Side-chain changes in a minibinder against a DinB family protein

The target is a DinB family protein from Flavihumibacter.

Target sequence: MKQLLQPYADYHLAVNQLIGNRILELPAEQWTTPVPGSFPSLHKTLQHMWDADTLWYQRVHGQYPPDPPSGWFTGDTPELVRQLLEQDQAWITWLDDLPSEQLPASFSYYNLKGEQFSQPLFEVLLHLFNHGTYHRGQLVTMLRSLGVNNIPSTDFVHWARVRRIH

Starting binder sequence: MSAEIRAIKREMDRTLNYMFLVAEDNGADAYHFFHHHHHHGGGSSDPLMRMLIRRYNALERELRRAERQQ

Computed backbone of the complex, before any changes:
Amino acid sequence: MKQLLQPYADYHLAVNQLIGNRILELPAEQWTTPVPGSFPSLHKTLQHMWDADTLWYQRVHGQYPPDPPSGWFTGDTPELVRQLLEQDQAWITWLDDLPSEQLPASFSYYNLKGEQFSQPLFEVLLHLFNHGTYHRGQLVTMLRSLGVNNIPSTDFVHWARVRRIH
Amino acid sequence: MSAEIRAIKREMDRTLNYMFLVAEDNGADAYHFFHHHHHHGGGSSDPLMRMLIRRYNALERELRRAERQQ
């Protein structure tokens, strides 16, 4: 189970870095430009991704009350991207240090309204990866709507091949 | 833009970002919530979400007042 999830955690960081870096190459006014018919903006979408990845990190560490970054963060888009990537690296380190037998074991947490849930711990990682993939799809659509060319590919199978070469 | 308007907008952003997380925790889509529900106080059965919607709407009124004084 860990051998499956560790490459996926590496992928999650890598593609967030590719998309995040491409966004930072845009003129700064485009980072916060509203995109009609989509999630509010590139910046807001990245903020939500960092909020979600951090909230779950707090849950797996038993940190309550939750303190997602948007409650205190006042930085710009470049700092937001740096922080998201640091949070994704923290997930990689956490998974590397986690005993493998804990992944299928029951994990209990509270949602934001205080309701308790229990489910296998590995489902948290699957959720993080799916949530990231969903919002990267939104980021790509926003980039195209803004007229951006040369959007990096997030193809997992290609990334996995290149990773094995070295 | 005045420091007051910037501060109100910042608090609106923080409130909205938290609402996105609560929506997803409740099994709702954050995108759908943003476009259809965050301005309508009567749409949620969740007491936390209702409180957040009321806060967002109050900040929006405060913003309109501050912008009129500019």

All structures and binding outcomes described here are computed predictions, and none comes from a measurement.

The first design changes the starting binder with R14K, F20L, L21Y and D25N. Binder Arg14 only grazes the target, whereas Phe20 rests on target Phe39 and Pro40, Leu21 lies against target Asp51, Ala52, Leu55 and Pro68, and Asp25 forms a salt bridge with target Arg59. Predicted binding is greatly reduced, and the starting binder remains the parent, the best design so far. No reliable complex emerges, so crowding by tyrosine and loss of the negative charge are only possible causes.

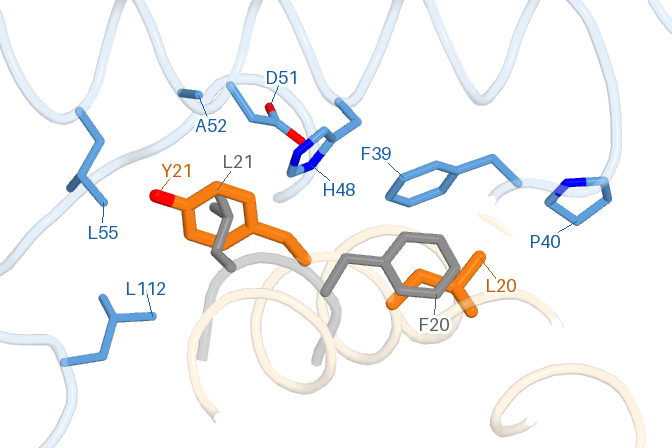
Binder changes L21Y and F20L near target Phe39, Pro40, Asp51 and Leu55, with old side chains gray, new ones orange and target residues blue. Throughout, dashed lines are the polar contacts of just the one model drawn; only those that persist from model to model count as bonds in the text.

N17L replaces a first-helix asparagine that hydrogen-bonds to target Lys44, and H35Q a second-helix histidine that touches target Gly37 and Ser38. The pair is predicted to be advantageous and is carried forward. Leu17 packs against target Gln47, His48 and Ser70, while Gln35 keeps a hydrogen bond to the target Ser38 backbone. Broader packing by the nonpolar leucine may explain the gain, although neither change is tested alone.

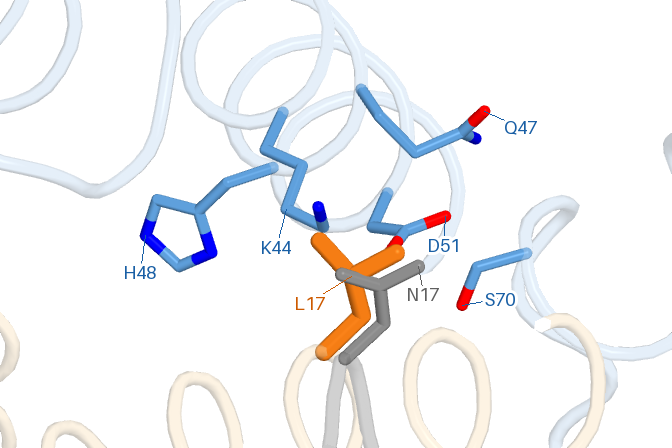
N17L beside target Lys44, Gln47, His48 and Ser70.

V22T and E24T alter the first helix, where Val22 touches target Leu112 and Glu24 hydrogen-bonds to target His48, His131 and His135. Predicted binding is sharply reduced, and the parent stands. The binder shifts, with Thr22 scarcely reaching the leucine and Thr24 lacking a stable partner. Threonine is probably too short to replace a carboxylate among the histidines.

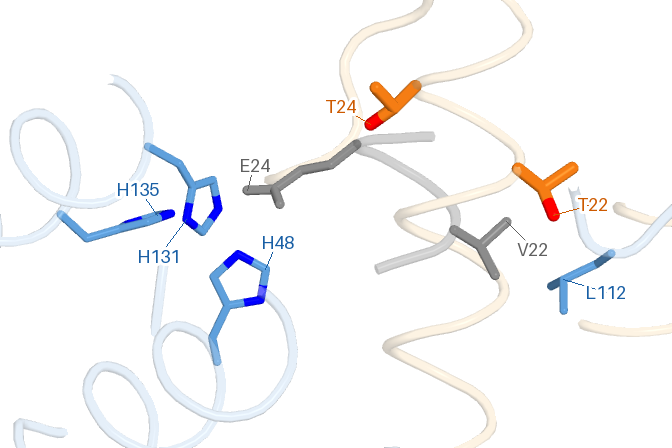
E24T and V22T with target His48, Leu112, His131 and His135.

E24M and D25Q neutralize the adjacent binder acids that engage those histidines and target Arg59. This combination is predicted to be severely damaging and is dropped. The binder cannot be placed with confidence. Methionine has length but no comparable hydrogen bonding, and glutamine cannot form a salt bridge, so either loss could matter.

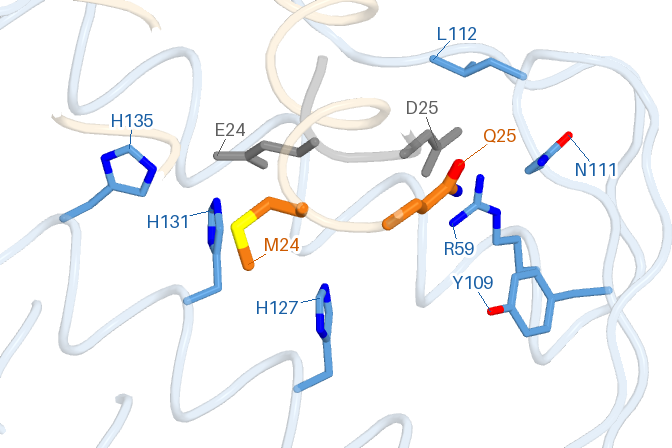
D25Q and E24M near target Arg59, His131 and His135.

D25E lengthens the acid paired with target Arg59, while Y31G removes a second-helix ring that contacts target Ser38, Phe39 and Gln138 and hydrogen-bonds to the Gly37 backbone. Predicted binding is essentially unchanged, so the parent is kept. Glu25 preserves the salt bridge and the contacts with target Asn111 and Leu112, whereas Gly31 hardly meets the target. Despite its contacts, the tyrosine appears dispensable in this setting.

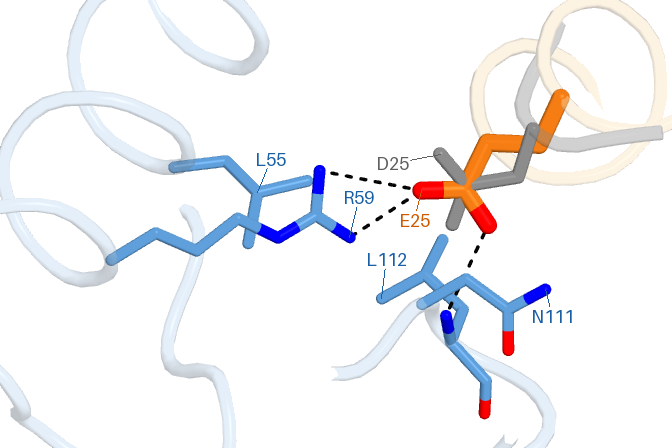
D25E beside target Arg59, Asn111 and Leu112.

L17F enlarges the leucine lying on target Gln47, His48 and Ser70, and Y31M replaces the same tyrosine. Predicted binding is much reduced, and neither change is retained. Phe17 reaches target Asp51, Ala52, Leu55 and Pro68, and Met31 touches only target Phe39. Binder Leu21 loses target Asp51, suggesting that the new ring competes for its neighbor's space.

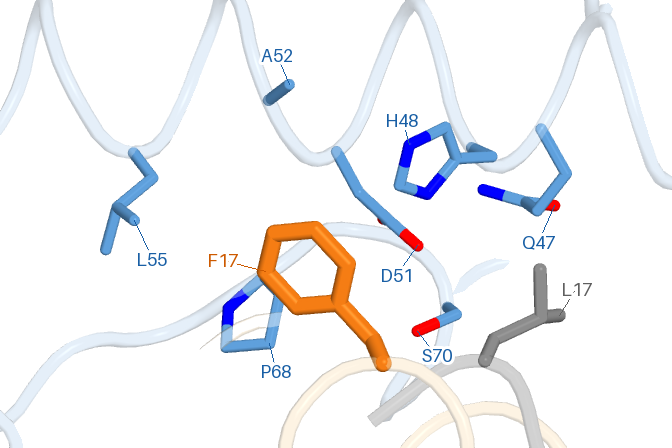
L17F among target His48, Asp51, Ala52, Leu55 and Pro68.

The next design combines R14Q, V22F, D25Y and D29Y, at binder positions that contact target Gly71, Leu112, Arg59 and Tyr134, respectively. It is predicted to be highly damaging and is set aside. There is no dependable binding mode to inspect, but the aromatic rings may crowd the interface while sacrificing the salt bridge.

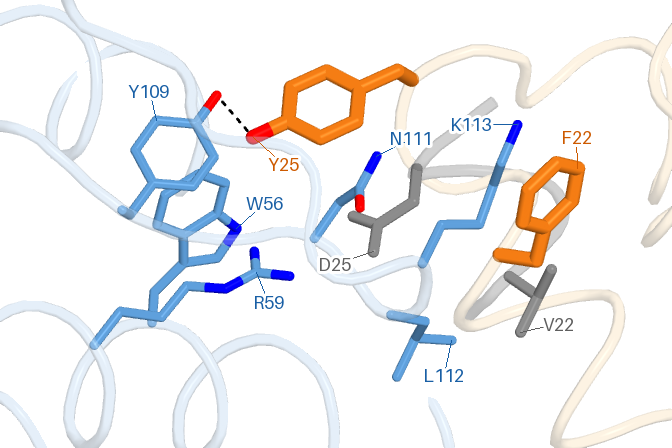
D25Y and V22F near target Arg59, Asn111 and Leu112.

D25E and Y31G return, now with H32D and F34Y in the second helix. In the parent, His32 has no persistent target contact and Phe34 rests on target Pro40. Predicted binding is improved, and this design becomes the parent. Glu25 keeps its bridge to target Arg59, Tyr34 stays on the proline, and Asp32 finds no partner. Because D25E and Y31G were neutral together, the gain probably involves H32D, F34Y or both, although the contacts do not explain it.

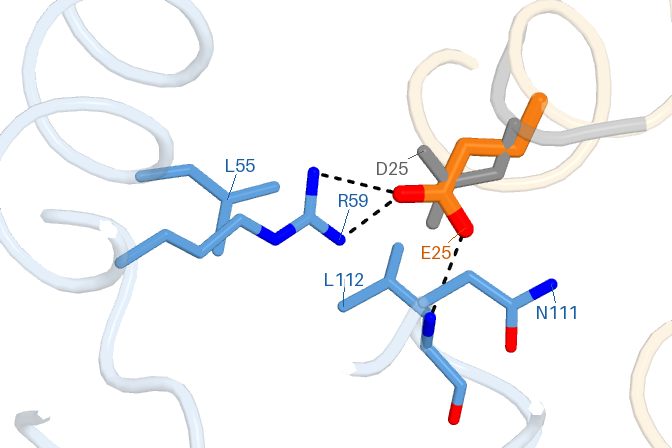
D25E with target Leu55, Arg59, Asn111 and Leu112.

F20A removes the ring lying against target Phe39, Pro40 and His48, while L48F enlarges a third-helix residue touching target Leu112 and Lys113. With predicted binding reduced, both are discarded. Ala20 reaches only target Phe39, whereas binder Phe48 keeps the leucine's partners. Lost packing at position 20 is the likelier cause.

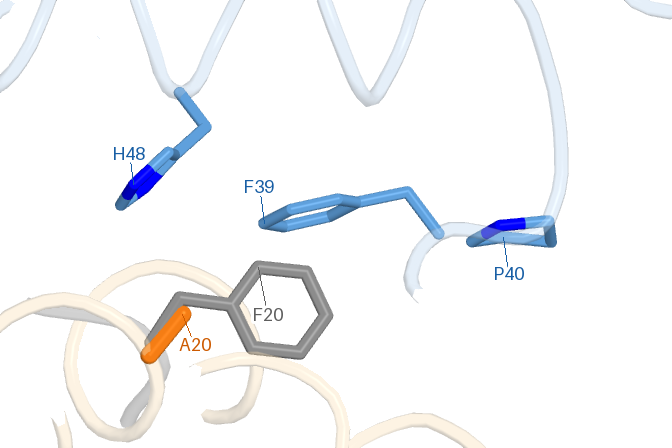
F20A beside target Phe39, Pro40 and His48.

F20A is next paired with R65A, at a third-helix position that makes no lasting target contact. This pair is predicted to be damaging, leaving the parent in place. Ala20 again loses target Pro40 and His48, strengthening the inference that a methyl group cannot cover the surface that the ring does.

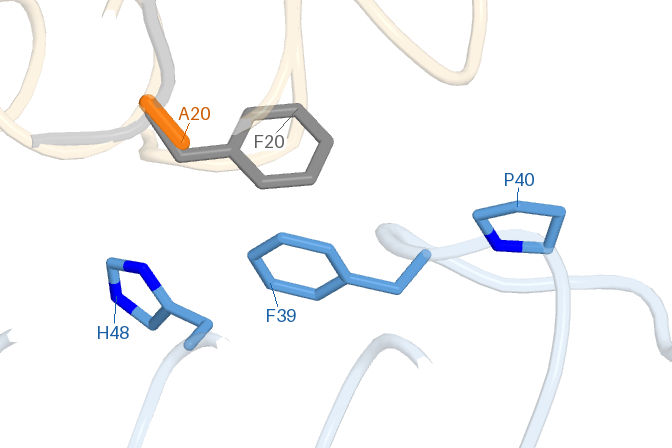
F20A facing target Phe39, Pro40 and His48.

G43S, in a binder loop, and M51R, in the third helix, alter residues that do not steadily engage the target. The changes are predicted to be tolerated but are not adopted. Neither new side chain gains a partner, which probably explains the lack of effect.

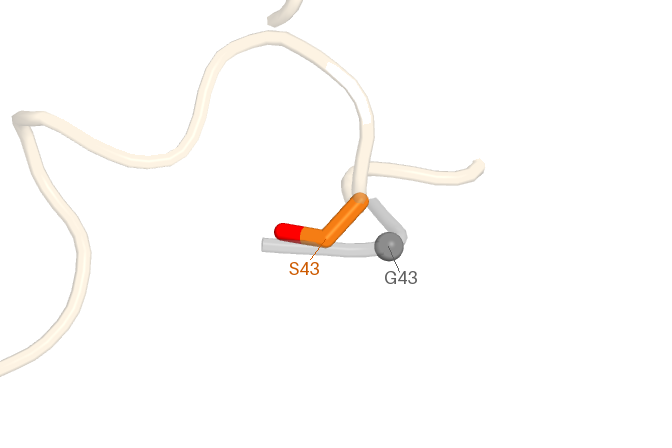
G43S, with no target residue close enough to be shown.

R14K, L21A, E25H and Y34H come together. Arg14 touches target Gly71, Leu21 sits against target His48, Asp51, Ala52 and Pro68, Glu25 pairs with target Arg59, and Tyr34 covers target Pro40. Predicted binding is strongly reduced, and the design is abandoned. No convincing complex is obtained; a cavity at position 21 and a lost charge at 25 are plausible contributors.

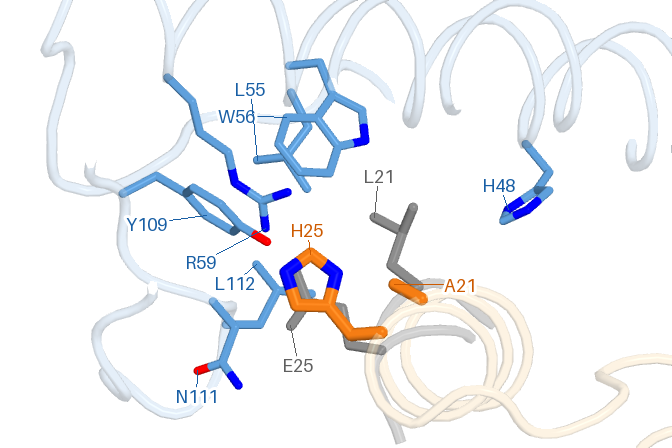
E25H and L21A near target His48, Leu55, Arg59 and Leu112.

Another design carries D13L, Y18G, Y34Q and L48A. Binder Asp13 forms a salt bridge with target Lys44, Tyr18 touches target Pro68 and Leu112, Tyr34 meets target Pro40, and Leu48 lies on target Leu112 and Lys113. The set is predicted to be very damaging and is not kept. Leu13 touches the lysine without pairing charges, Gln34 moves to target Phe39, Gly18 loses contact, and Ala48 retains little. These losses may add up, and glycine may also destabilize the helix.

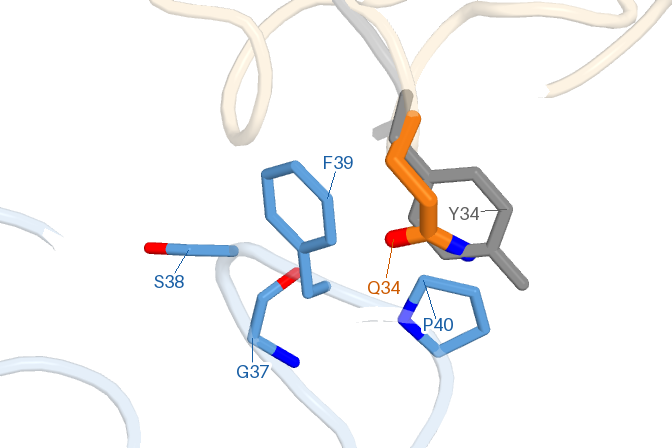
Y34Q beside target Gly37, Ser38, Phe39 and Pro40.

A28E changes a loop residue with no regular partner, and L48F revisits the leucine on target Leu112 and Lys113. Predicted binding is about the same, and the parent stays. Glu28 remains unengaged, while Phe48 packs against the lysine. This apparent tolerance of phenylalanine further implicates F20A in their earlier pairing.

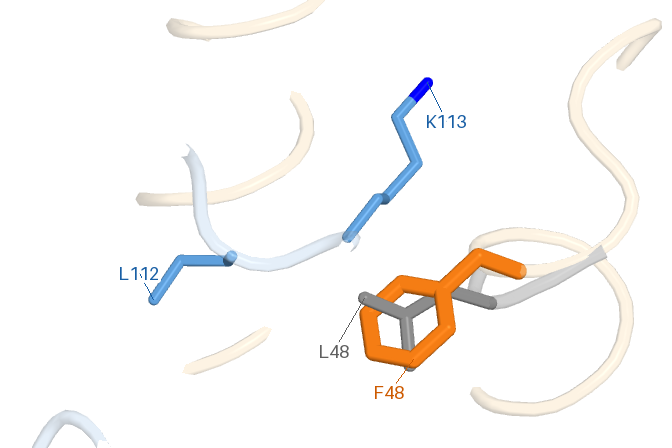
L48F with target Leu112 and Lys113.

R10Q and E11Q remove opposite charges from the first helix, where Arg10 touches target Thr74 and Glu11 has no stable contact. They are predicted to be tolerated, without displacing the parent. Gln10 only brushes the threonine, so that contact seems to contribute little.

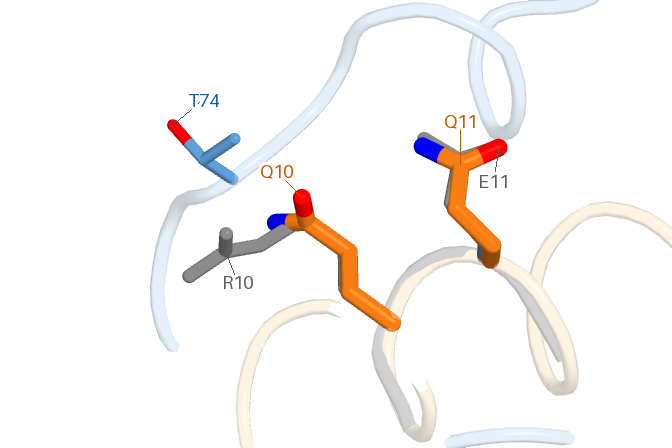
R10Q and E11Q near target Thr74.

Of A3P, F20A, H36D and M49L, only F20A alters a steady contact, that with target Phe39, Pro40 and His48. Predicted binding is reduced, and none is carried forward. Ala20 retains only target Phe39, and the other new residues gain no partners. The same result in different combinations points to the missing ring.

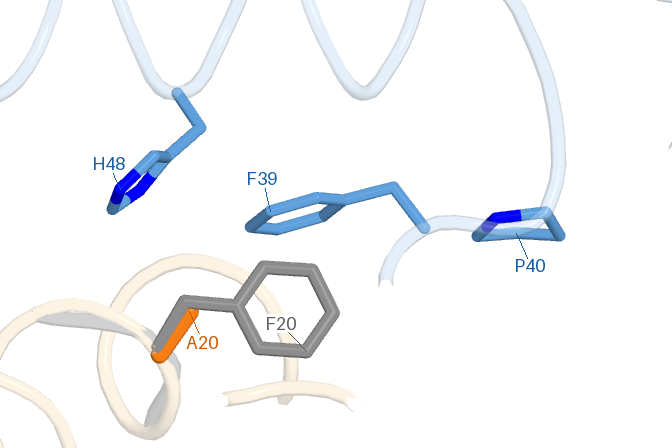
F20A with target Phe39, Pro40 and His48.

L16F, L21F, A30E and Y34F span the first two helices. Leu16 grazes target Pro40, Tyr34 rests on it, Ala30 touches target Phe39, and Leu21 fills the site around target Ala52. A large reduction in predicted binding follows, so the parent is retained. Phe16 settles on the proline, Phe21 trades target Pro68 for Leu55 and Leu112, Glu30 hydrogen-bonds to target Tyr134 and Gln138, and Phe34 moves to target Ser38 and Phe39. The added bulk may disturb existing packing, since binder Phe20 loses target Pro40 and binder Glu24 no longer packs against target His131.

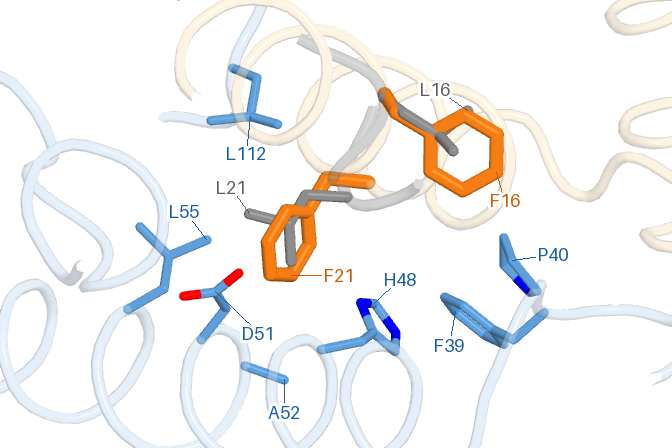
L21F and L16F near target Pro40, His48, Ala52 and Leu55.

L21M and Y34H change the leucine against target His48, Asp51, Ala52 and Pro68 and the tyrosine on target Pro40. The pair is predicted to be damaging and is dropped. His34 keeps the proline contact, but Met21 loses target His48 and Ala52. Branched leucine may fit better than flexible methionine, although the histidine could share responsibility.

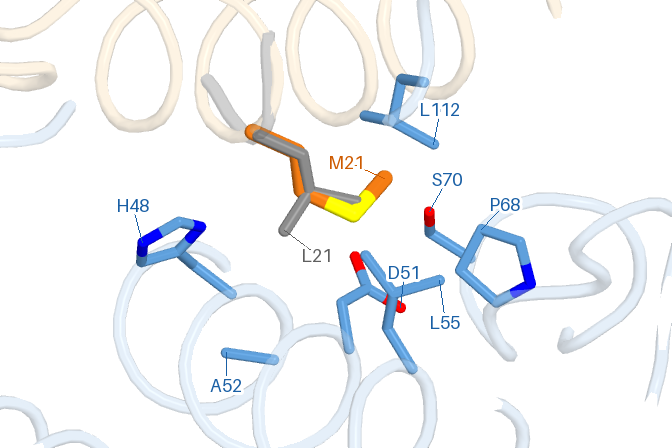
L21M among target His48, Asp51, Ala52 and Pro68.

F20L, E24T, E25F and Q35L replace the ring on target Phe39, the acids engaging the target histidines and Arg59, and a glutamine bonded to the target Gly37 backbone. Predicted binding is drastically reduced, and the changes are rejected. The binder has no trustworthy placement, plausibly because several polar anchors disappear together with the aromatic packing.

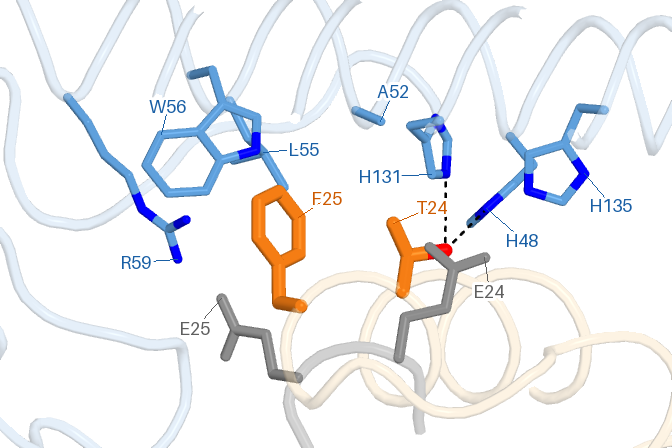
E25F and E24T near target His48, Arg59, His131 and His135.

The best design overall carries N17L, D25E, Y31G, H32D, F34Y and H35Q. Its predicted binding is greatly improved over the start, and its interface is modelled with confidence.

Final binder sequence: MSAEIRAIKREMDRTLLYMFLVAEENGADAGDFYQHHHHHGGGSSDPLMRMLIRRYNALERELRRAERQQ

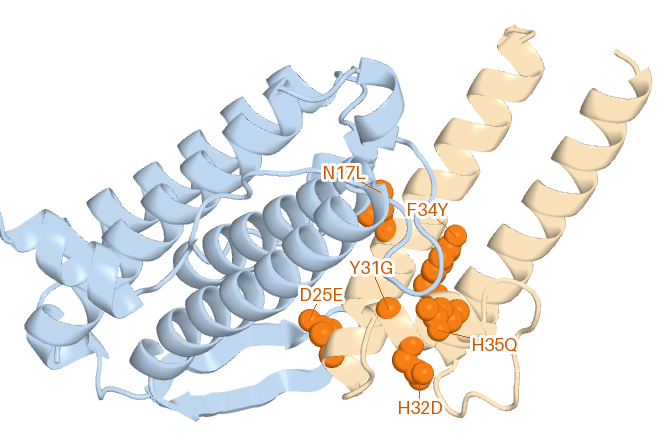
The final complex, with the target pale blue, the binder pale orange and side chains that differ from the start as orange spheres.

The predictions favor an interface carried by the binder's first helix, although every preference is inferred from combined changes. Its polar anchors are Glu24, reaching target His48, His131 and His135, and either aspartate or glutamate at 25, paired with target Arg59. Beside them, the favored packing comes from Phe20 over target Phe39 and Pro40 and from leucines at 17 and 21 along the target helix bearing His48. The best design also keeps Asp13 against target Lys44, Tyr34 on target Pro40, and Tyr18, Val22 and Leu48 around target Leu112.

The predictions disfavor designs that remove the acids at binder positions 24 and 25, shrink Phe20, place an aromatic ring at 17, or exchange Leu21 for a smaller, aromatic or unbranched side chain. There is more latitude at binder positions 10, 11, 28, 43 and 51, where the changes tried leave predicted binding essentially unchanged.